Shaping a minibinder for the phosphatase YkrA

A phenylalanine sits on one helix of YkrA, a phosphatase from Erysipelotrichaceae, offering an aromatic ring among hydrophobic side chains, histidines and acidic residues. This site was the target for an 86-residue minibinder. Nothing here was measured in a lab: both the structures and the effects on binding were predicted by computer.

Target sequence: MKKAYFFDMDGTLYSHRFHEVPPNTLKALYQLKEQGHLVCLATSRTAQELAHLEKEVRTFPFDYRIIDGGAVVLDRNGKCVKKTAIAPHISDRIASWCRRTGTPWRYACEDGMWWDIEGSQKEHDILFSLYLAVPEKKAYEQDEIVNAIVFTKNREAIAPLIQDCSVIWYGSCVEIRAGGVDKAHAIRQICEKEHIAWRCCFGDGSNDIQMIEEADLGIAMGNAAQALCKAADRVIGTVDEDGIWNYMQESMEGE

Starting binder: MSFEEELYEVFHSYGLFRDYERFEAFMEELEKFFGGLDVESLEERSEELEKAFVKIFRKFRGGVSEEVAKQFFGIFLKKLRKHLAE

Computed backbone of the complex, before any changes:
């Protein structure tokens, strides 16, 4: 029976403490491949953000890479098999609103990310915590975008502009993707295409709740948000303490 | 791939140094403080070197906090240590 494993990157595979995917975590991924399972990435990172990872991680043979929060799916050869951009009229009105109100916002394209209106130090720190990025300024000129972050607390003002979008609120900003885009949706499409009867998903953030709930085995990292821990079937060790590796060794021994 | 090329690819992946000329200017500033160091010197002078790196980094990207700049120092130092150990 063909099984599939989907892993979030930041806080699940990638340790922000050590600035790496720990060697034992990578070893666990290879063990799953050796057992004949599909091993897939499910991340909010863009393709560019994957490029700063160490060679050993960049060359790992993921069967699918779900990136940009589900807006882009790459196959095992790195070929884009799905891209869902924000509708141009929506992107244009977000930009117009931000420019008129002086609201900082960052947009992401297939080839990079930029500030249209650059944030202050605080907004840079928030963006770095979400995407590990310090983008430069480049004015939005009707670029095809897959993701936007708008730094506003004014939900009433922006909500009409983005009501058809997939959104995540972070208190002082909103993350915007095309409607229907999320990791769980992309996972379902891959599992249907590959005829997967059983899947396991690993995550740590609140944005992982849907993919964890829909998995046959949903696993929260020990460093996960409380809401994710409550939604998961299992909570394991932290990313910094070889949680995935230790779980895999215990599972093999207990069988 | 050279140390400078590897470092450029890493920093560029974070959105830094839109073109290589800006990266070269950044590296020229870093060379003033990091040129000729060995692994032992890096460990002994860690706080001094962090302060220098943070100042230079924020000169090229003034919109980021000291805390973010320190994280880039960690990334830089890891690559530099590996380079010097070879």
């Amino acid at each position: 029976m063909k099984k599939a494993y989907f892993f979030d990157m930041d806080g699940t595979l990638y340790s922000h403490r050590f600035h790496e995917v720990p060697p034992n975590t990578l070893k666990a991924l290879y063990q799953l491949k050796e057992q004949g399972h599909l091993v897939c990435l499910a991340t909010s990172r863009t393709a560019q953000e994957l490029a700063h990872l160490e060679k050993e991680v960049r060359t790992f043979p993921f069967d699918y890479r779900i990136i940009d929060g589900g807006a882009v799916v790459l196959d095992r050869n790195g070929k884009c098999v799905k891209k869902t951009a924000i509708a141009p009229h929506i992107s244009d009105r977000i930009a117009s609103w931000c420019r008129r109100t002086g609201t900082p916002w960052r947009y992401a394209c297939e080839d990079g990310m930029w500030w249209d209106i650059e944030g202050s130090q605080k907004e840079h720190d928030i963006l770095f915590s979400l995407y590990l990025a310090v983008p430069e300024k480049k004015a939005y000129e009707q670029d095809e975008i897959v993701n936007a972050i708008v730094f506003t607390k004014n939900r009433e003002a922006i909500a009409p502009l983005i009501q058809d979008c997939s959104v995540i609120w972070y208190g002082s900003c909103v993350e915007i993707r095309a409607g229907g885009v999320d990791k769980a949706h992309a996972i379902r499409q891959i599992c249907e295409k590959e005829h997967i009867a059983w899947r396991c998903c690993f995550g740590d953030g609140s944005n992982d709740i849907q993919m964890i709930e829909e998995a046959d085995l949903g696993i929260a990292m020990g460093n996960a948000a409380q809401a994710l821990c409550k939604a998961a079937d299992r909570v394991i060790g932290t990313v910094d303490e070889d949680g995935i590796w230790n779980y895999m060794q215990e599972s093999m021994e207990g069988e | 791939m050279s140390f400078e090329e590897e470092l450029y690819e890493v920093f560029h992946s974070y959105g830094l140094f839109r073109d290589y000329e800006r990266f070269e200017a950044f590296m020229e500033e870093l060379e003033k403080f990091f040129g000729g160091l060995d692994v032992e010197s890096l460990e002994e002078r860690s706080e001094e070197l962090e302060k220098a790196f943070v100042k230079i980094f924020r000169k090229f990207r003034g919109g980021v906090s000291e805390e973010v700049a320190k994280q880039f120092f960690g990334i830089f130092l890891k690559k530099l240590r590996k380079h010097l150990a070879e």

Each trial made one or more substitutions in the template, meaning the best design so far, and was judged against it.

The first trial was Y14R+R61E. The binder's Y14, on helix 1, rested against target H52, F128 and L132 and shared a backbone hydrogen bond with V134. Its loop residue R61 formed a salt bridge with target E118 and contacted V134 and P135. The variant was expected to be a far weaker binder. It could not be placed reliably, perhaps because it put a charge in a hydrophobic patch and an acid beside another acid.

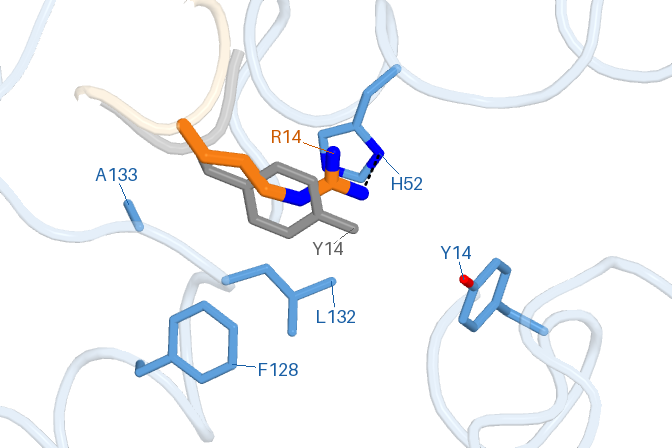
Y14R near target H52, F128 and L132, with the old side chain gray, the new one orange and target residues blue. In every panel, a dashed line is a polar contact in that particular model; the description keeps to bonds found in a majority of the models.

Next came G63Y+V64W, in a binder loop. G63 had grazed target S120, Q121 and H124, while V64 leaned on target H124 and V134. Much weaker binding was predicted, and no dependable arrangement emerged. Two large rings may have crowded the loop, or it may have needed glycine's flexibility.

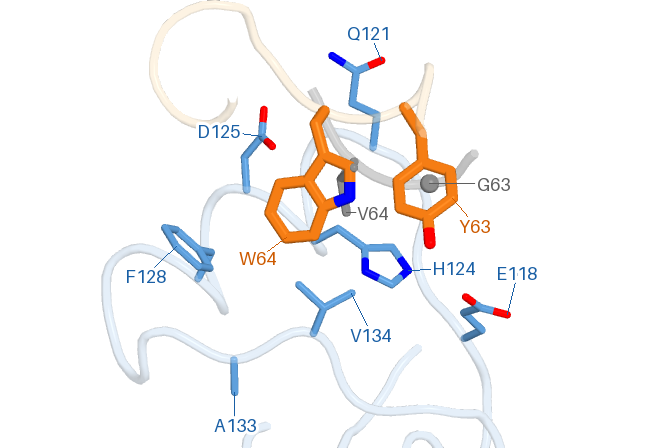
G63Y+V64W beside target Q121, H124, D125 and F128.

Y14W changed only the helix 1 tyrosine that lay against target H52, F128 and L132. This design was expected to be a stronger binder and became the template. Tryptophan kept the old contacts, reached target Y131 and hydrogen-bonded to H52, so its broader ring probably filled the patch better. The binder also shifted, bringing its L16 and V64 onto target F128 and giving up two links to target E136.

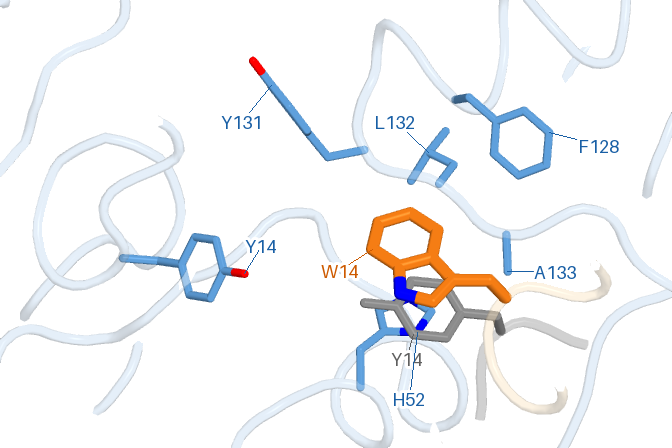
Y14W among target H52, F128, Y131 and L132.

On helix 4, K78M replaced a lysine that touched target H19 and formed salt bridges with E20 and E54. Predicted binding hardly changed, so the template stayed. Methionine lay against target E54 without pairing charges, and the binder's K82 lost its bridge to target E56. A new hydrogen bond from binder Q71 to the backbone of target F128 may have offset the losses.

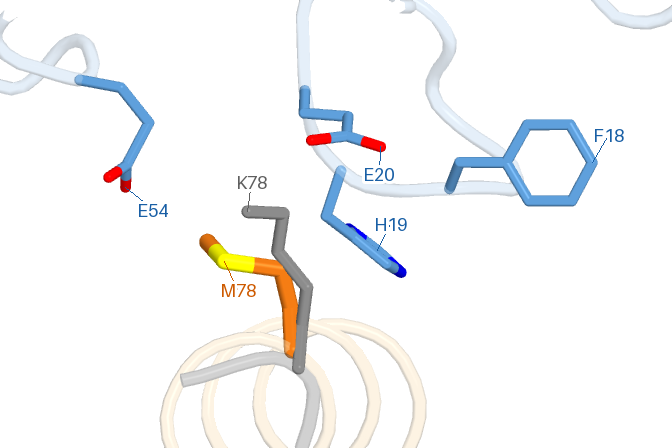
K78M with target H19, E20 and E54.

In V10S+V68F+I75D, the old V10 on helix 1 had brushed target H52. On helix 4, V68 had sat against target D125 and F128, and I75 against target H19. The prediction was a far weaker binder with no settled placement. Phenylalanine may have been too bulky, or the two polar replacements may have removed useful hydrophobic packing.

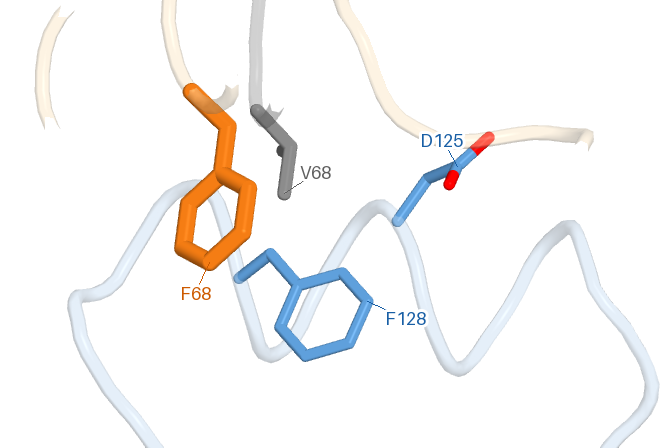
V68F next to target D125 and F128.

R18E+Q71G+K79L altered a loop arginine lying against target E136, a helix 4 glutamine skimming target H19, F128 and Y131, and a lysine paired with target E54. The result was expected to bind more weakly. The binder's E18 and L79 held no lasting contacts, and G71 only grazed target H19. Losing two positive charges near acids plausibly hurt, as might a glycine within a helix.

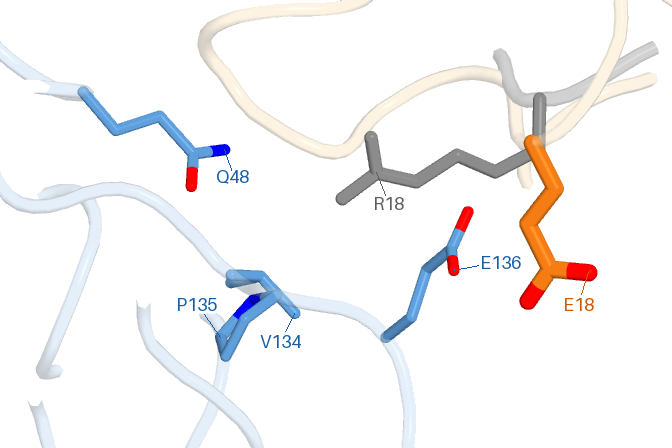
R18E near target V134, P135 and E136.

I56V+Q71M combined a helix 3 position that had no regular target contact with the same lightly engaged glutamine. A stronger binder was predicted, and both substitutions were carried forward. M71 settled against target Y131, while V56 stayed off the interface. The binder's R61 also gained contacts with target Q121 and F128. Methionine's flexible, nonpolar chain suits an aromatic neighbour, although neither substitution was tested alone.

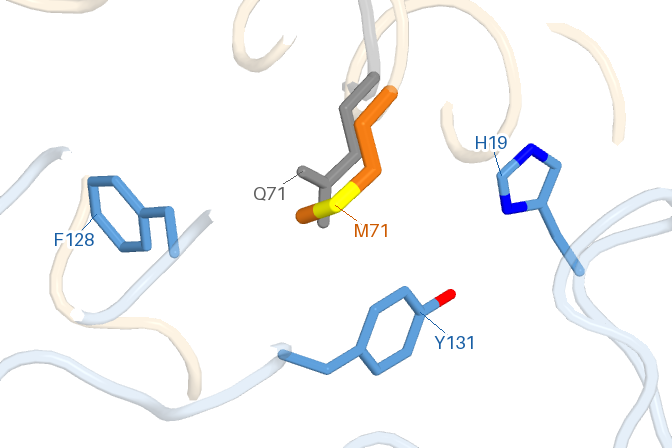
Q71M beside target H19, F128 and Y131.

The next trial was R22K+V64Y+K78R. In the template, R22 on helix 2 had no lasting target partner, V64 touched target F128, and K78 paired with target E20. This combination was expected to be a stronger binder and took over as the template. Y64 spread across target Q121, H124, D125 and F128, hydrogen-bonding to the first two as binder R61 let go of them. R78 touched target H19 and bridged both E20 and E54, and binder R18 gained a salt bridge to target E136. Any of these added contacts could have contributed.

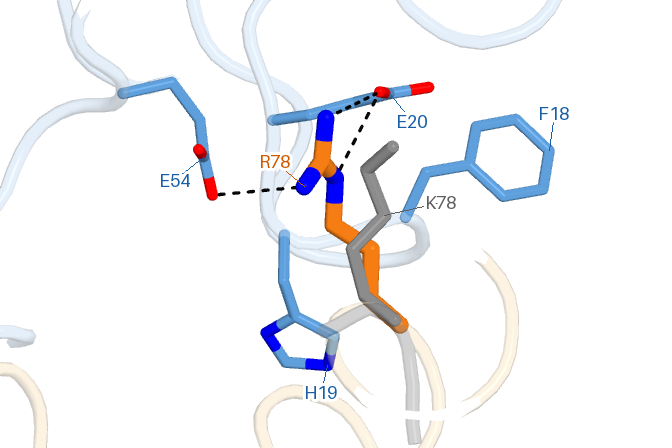
K78R with target H19, E20 and E54.

W14T+R18H+V68S involved the tryptophan lodged among target H52, F128, Y131 and L132, the arginine holding target V134 and E136, and the valine against target D125 and F128. Binding was expected to be far weaker. The complex had no reliable structure, probably because the smaller side chains gave up hydrophobic contact and a dependable positive charge.

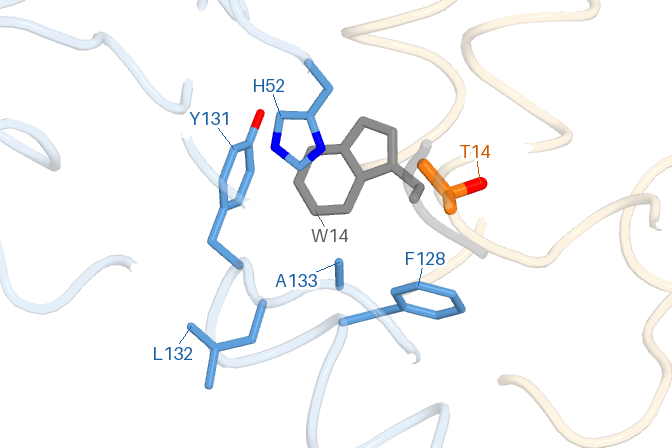
W14T, overlaid on the template's pose, with target H52, F128, Y131 and L132.

With L16W+R18Y+I75T, the binder exchanged a loop leucine touching target F128, the arginine paired with target E136, and the isoleucine against target H19. This was predicted to make a much weaker binder, whose position remained uncertain. Crowding from two new rings, a lost salt bridge and reduced packing on helix 4 were all possible causes.

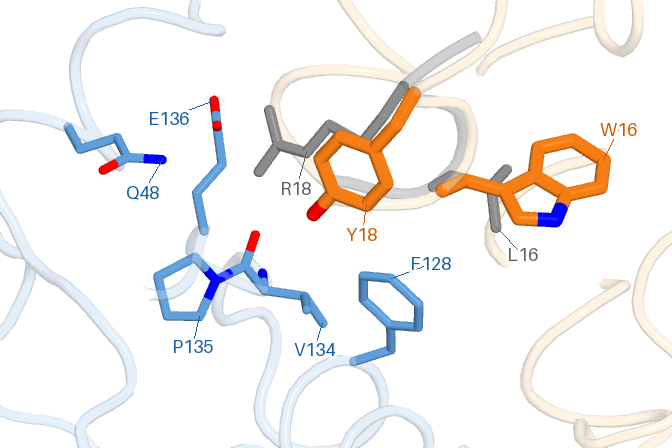
L16W+R18Y, overlaid on the template's pose, near target F128, V134 and E136.

K79R+K82H changed two helix 4 lysines, both bridged to target E54, with K82 also reaching target E56. Expected binding was about the same, and the template was retained. R79 preserved its salt bridge, whereas H82 made no steady contact, suggesting that the bridges from position 82 were dispensable in this setting.

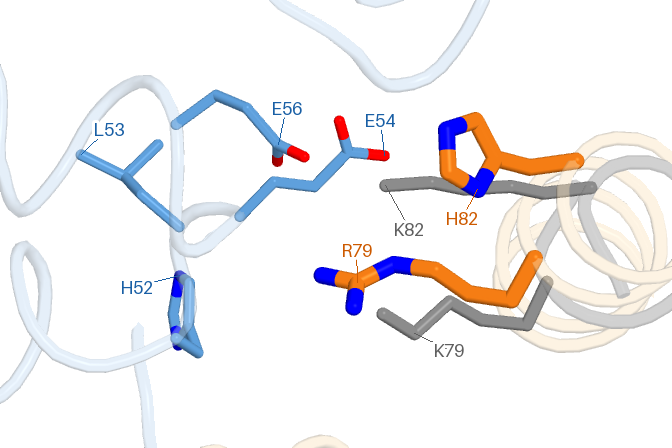
K79R+K82H alongside target E54 and E56.

Also on helix 4, G74P+K82R replaced a glycine that just reached target H19 and the lysine between target E54 and E56. A far weaker binder was expected. P74 pressed against target H19, but R82 only skimmed the two acids, and binder Y64 lost contact with target D125. Proline lacks the backbone hydrogen that a helix uses for bonding, so it may have distorted this one.

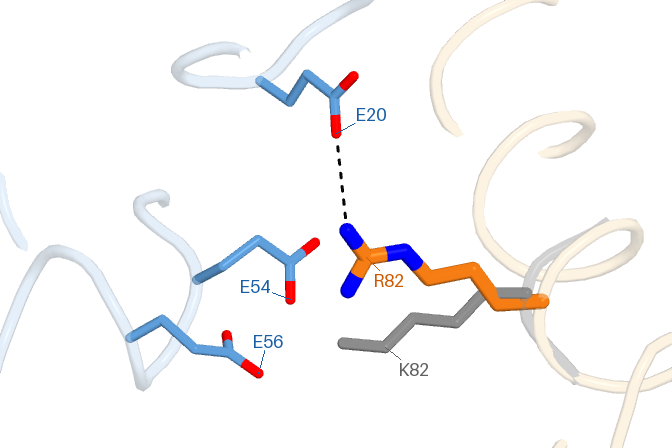
K82R near target E20, E54 and E56.

L16V+R18K+G74Q revisited the leucine on target F128, the arginine on target V134 and E136, and the glycine near target H19. The variant was predicted to bind much more weakly. V16 scarcely reached target F128, and K18 kept the salt bridge but lost the hydrogen bond to target V134's backbone. Q74 met target H19, while Y64 slipped off target D125. The shorter loop side chains may have been responsible, or position 74 may have had little room for anything beyond glycine.

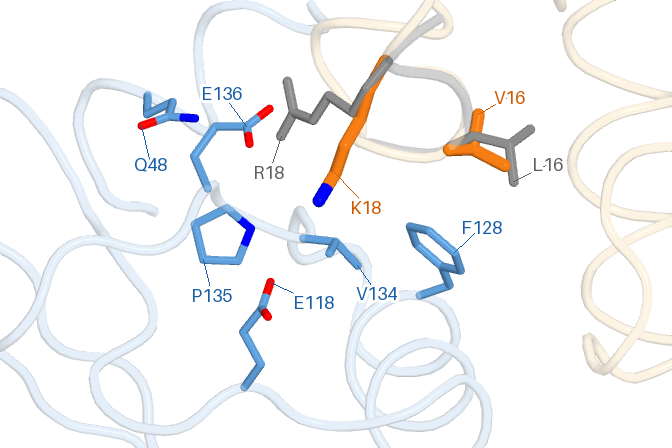
L16V+R18K beside target F128, V134 and E136.

F72L+R78D swapped a helix 4 phenylalanine resting on target F128 and the arginine spanning target H19, E20 and E54. The design was expected to be a far weaker binder, and no trustworthy placement was found. Aspartate would probably repel the two glutamates, and leucine may have covered the target's ring less well.

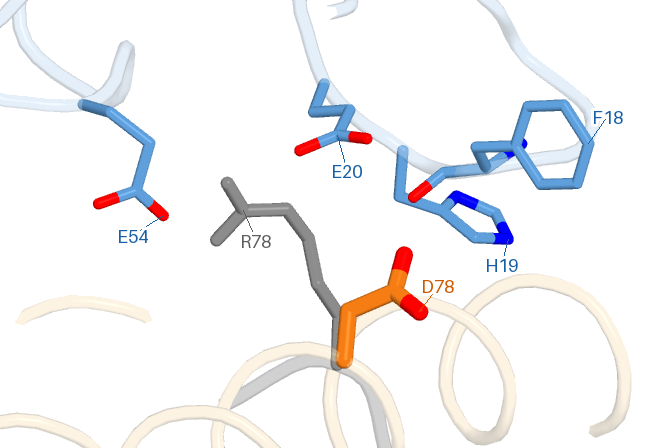
R78D, overlaid on the template's pose, with target H19, E20 and E54.

Y8H changed a helix 1 tyrosine with no sustained target contact. Weaker binding was predicted. Histidine made no such contact either, so the interface did not explain the result.

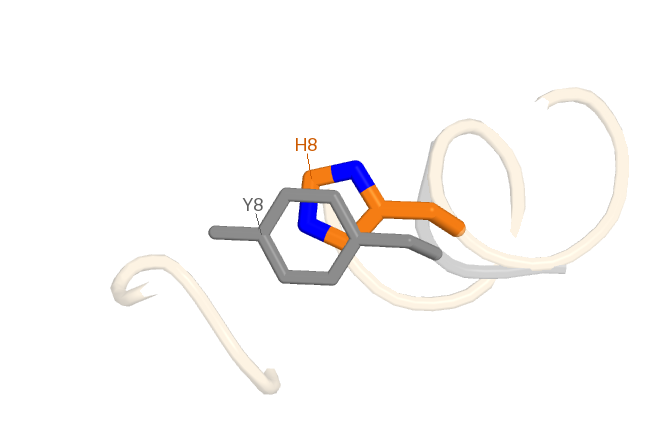
Y8H, with no target residue close enough to be drawn.

The best design carried Y14W+R22K+I56V+V64Y+Q71M+K78R. It was expected to be a far stronger binder than the starting design, and its interface was modelled with confidence.

Final binder: MSFEEELYEVFHSWGLFRDYEKFEAFMEELEKFFGGLDVESLEERSEELEKAFVKVFRKFRGGYSEEVAKMFFGIFLRKLRKHLAE

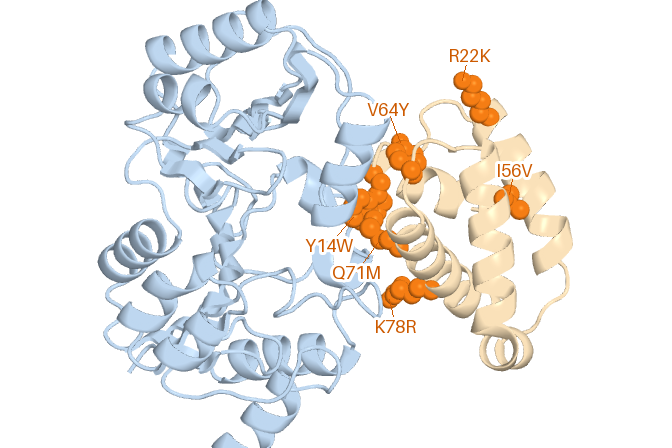
The final complex, with the target pale blue, the binder pale orange and side chains that differ from the start as orange spheres.

The predictions favored a binder that surrounded target F128 with well-fitted hydrophobic side chains. Tryptophan at binder position 14 had the clearest support, since it helped on its own. The binder's L16, V68, M71 and F72 completed the cluster, Y64 added a ring able to hydrogen-bond, and I75 covered target H19, though evidence for these came from combined substitutions. Around that core, the favored design met target acids with positive charges: R18 at target E136, R78 at target E20 and E54, and lysine or arginine at 79 beside target E54. Not every salt bridge appeared essential, since M78 and H82 each occurred in a variant with little predicted change.

The predictions went against designs that put acids at binder positions 18, 61 or 78, removed the ring at 14, resized the side chains at 16 or 68, made 75 polar, or replaced the glycines at 63 or 74. Each of those changes came with others, so they are best treated as cautions.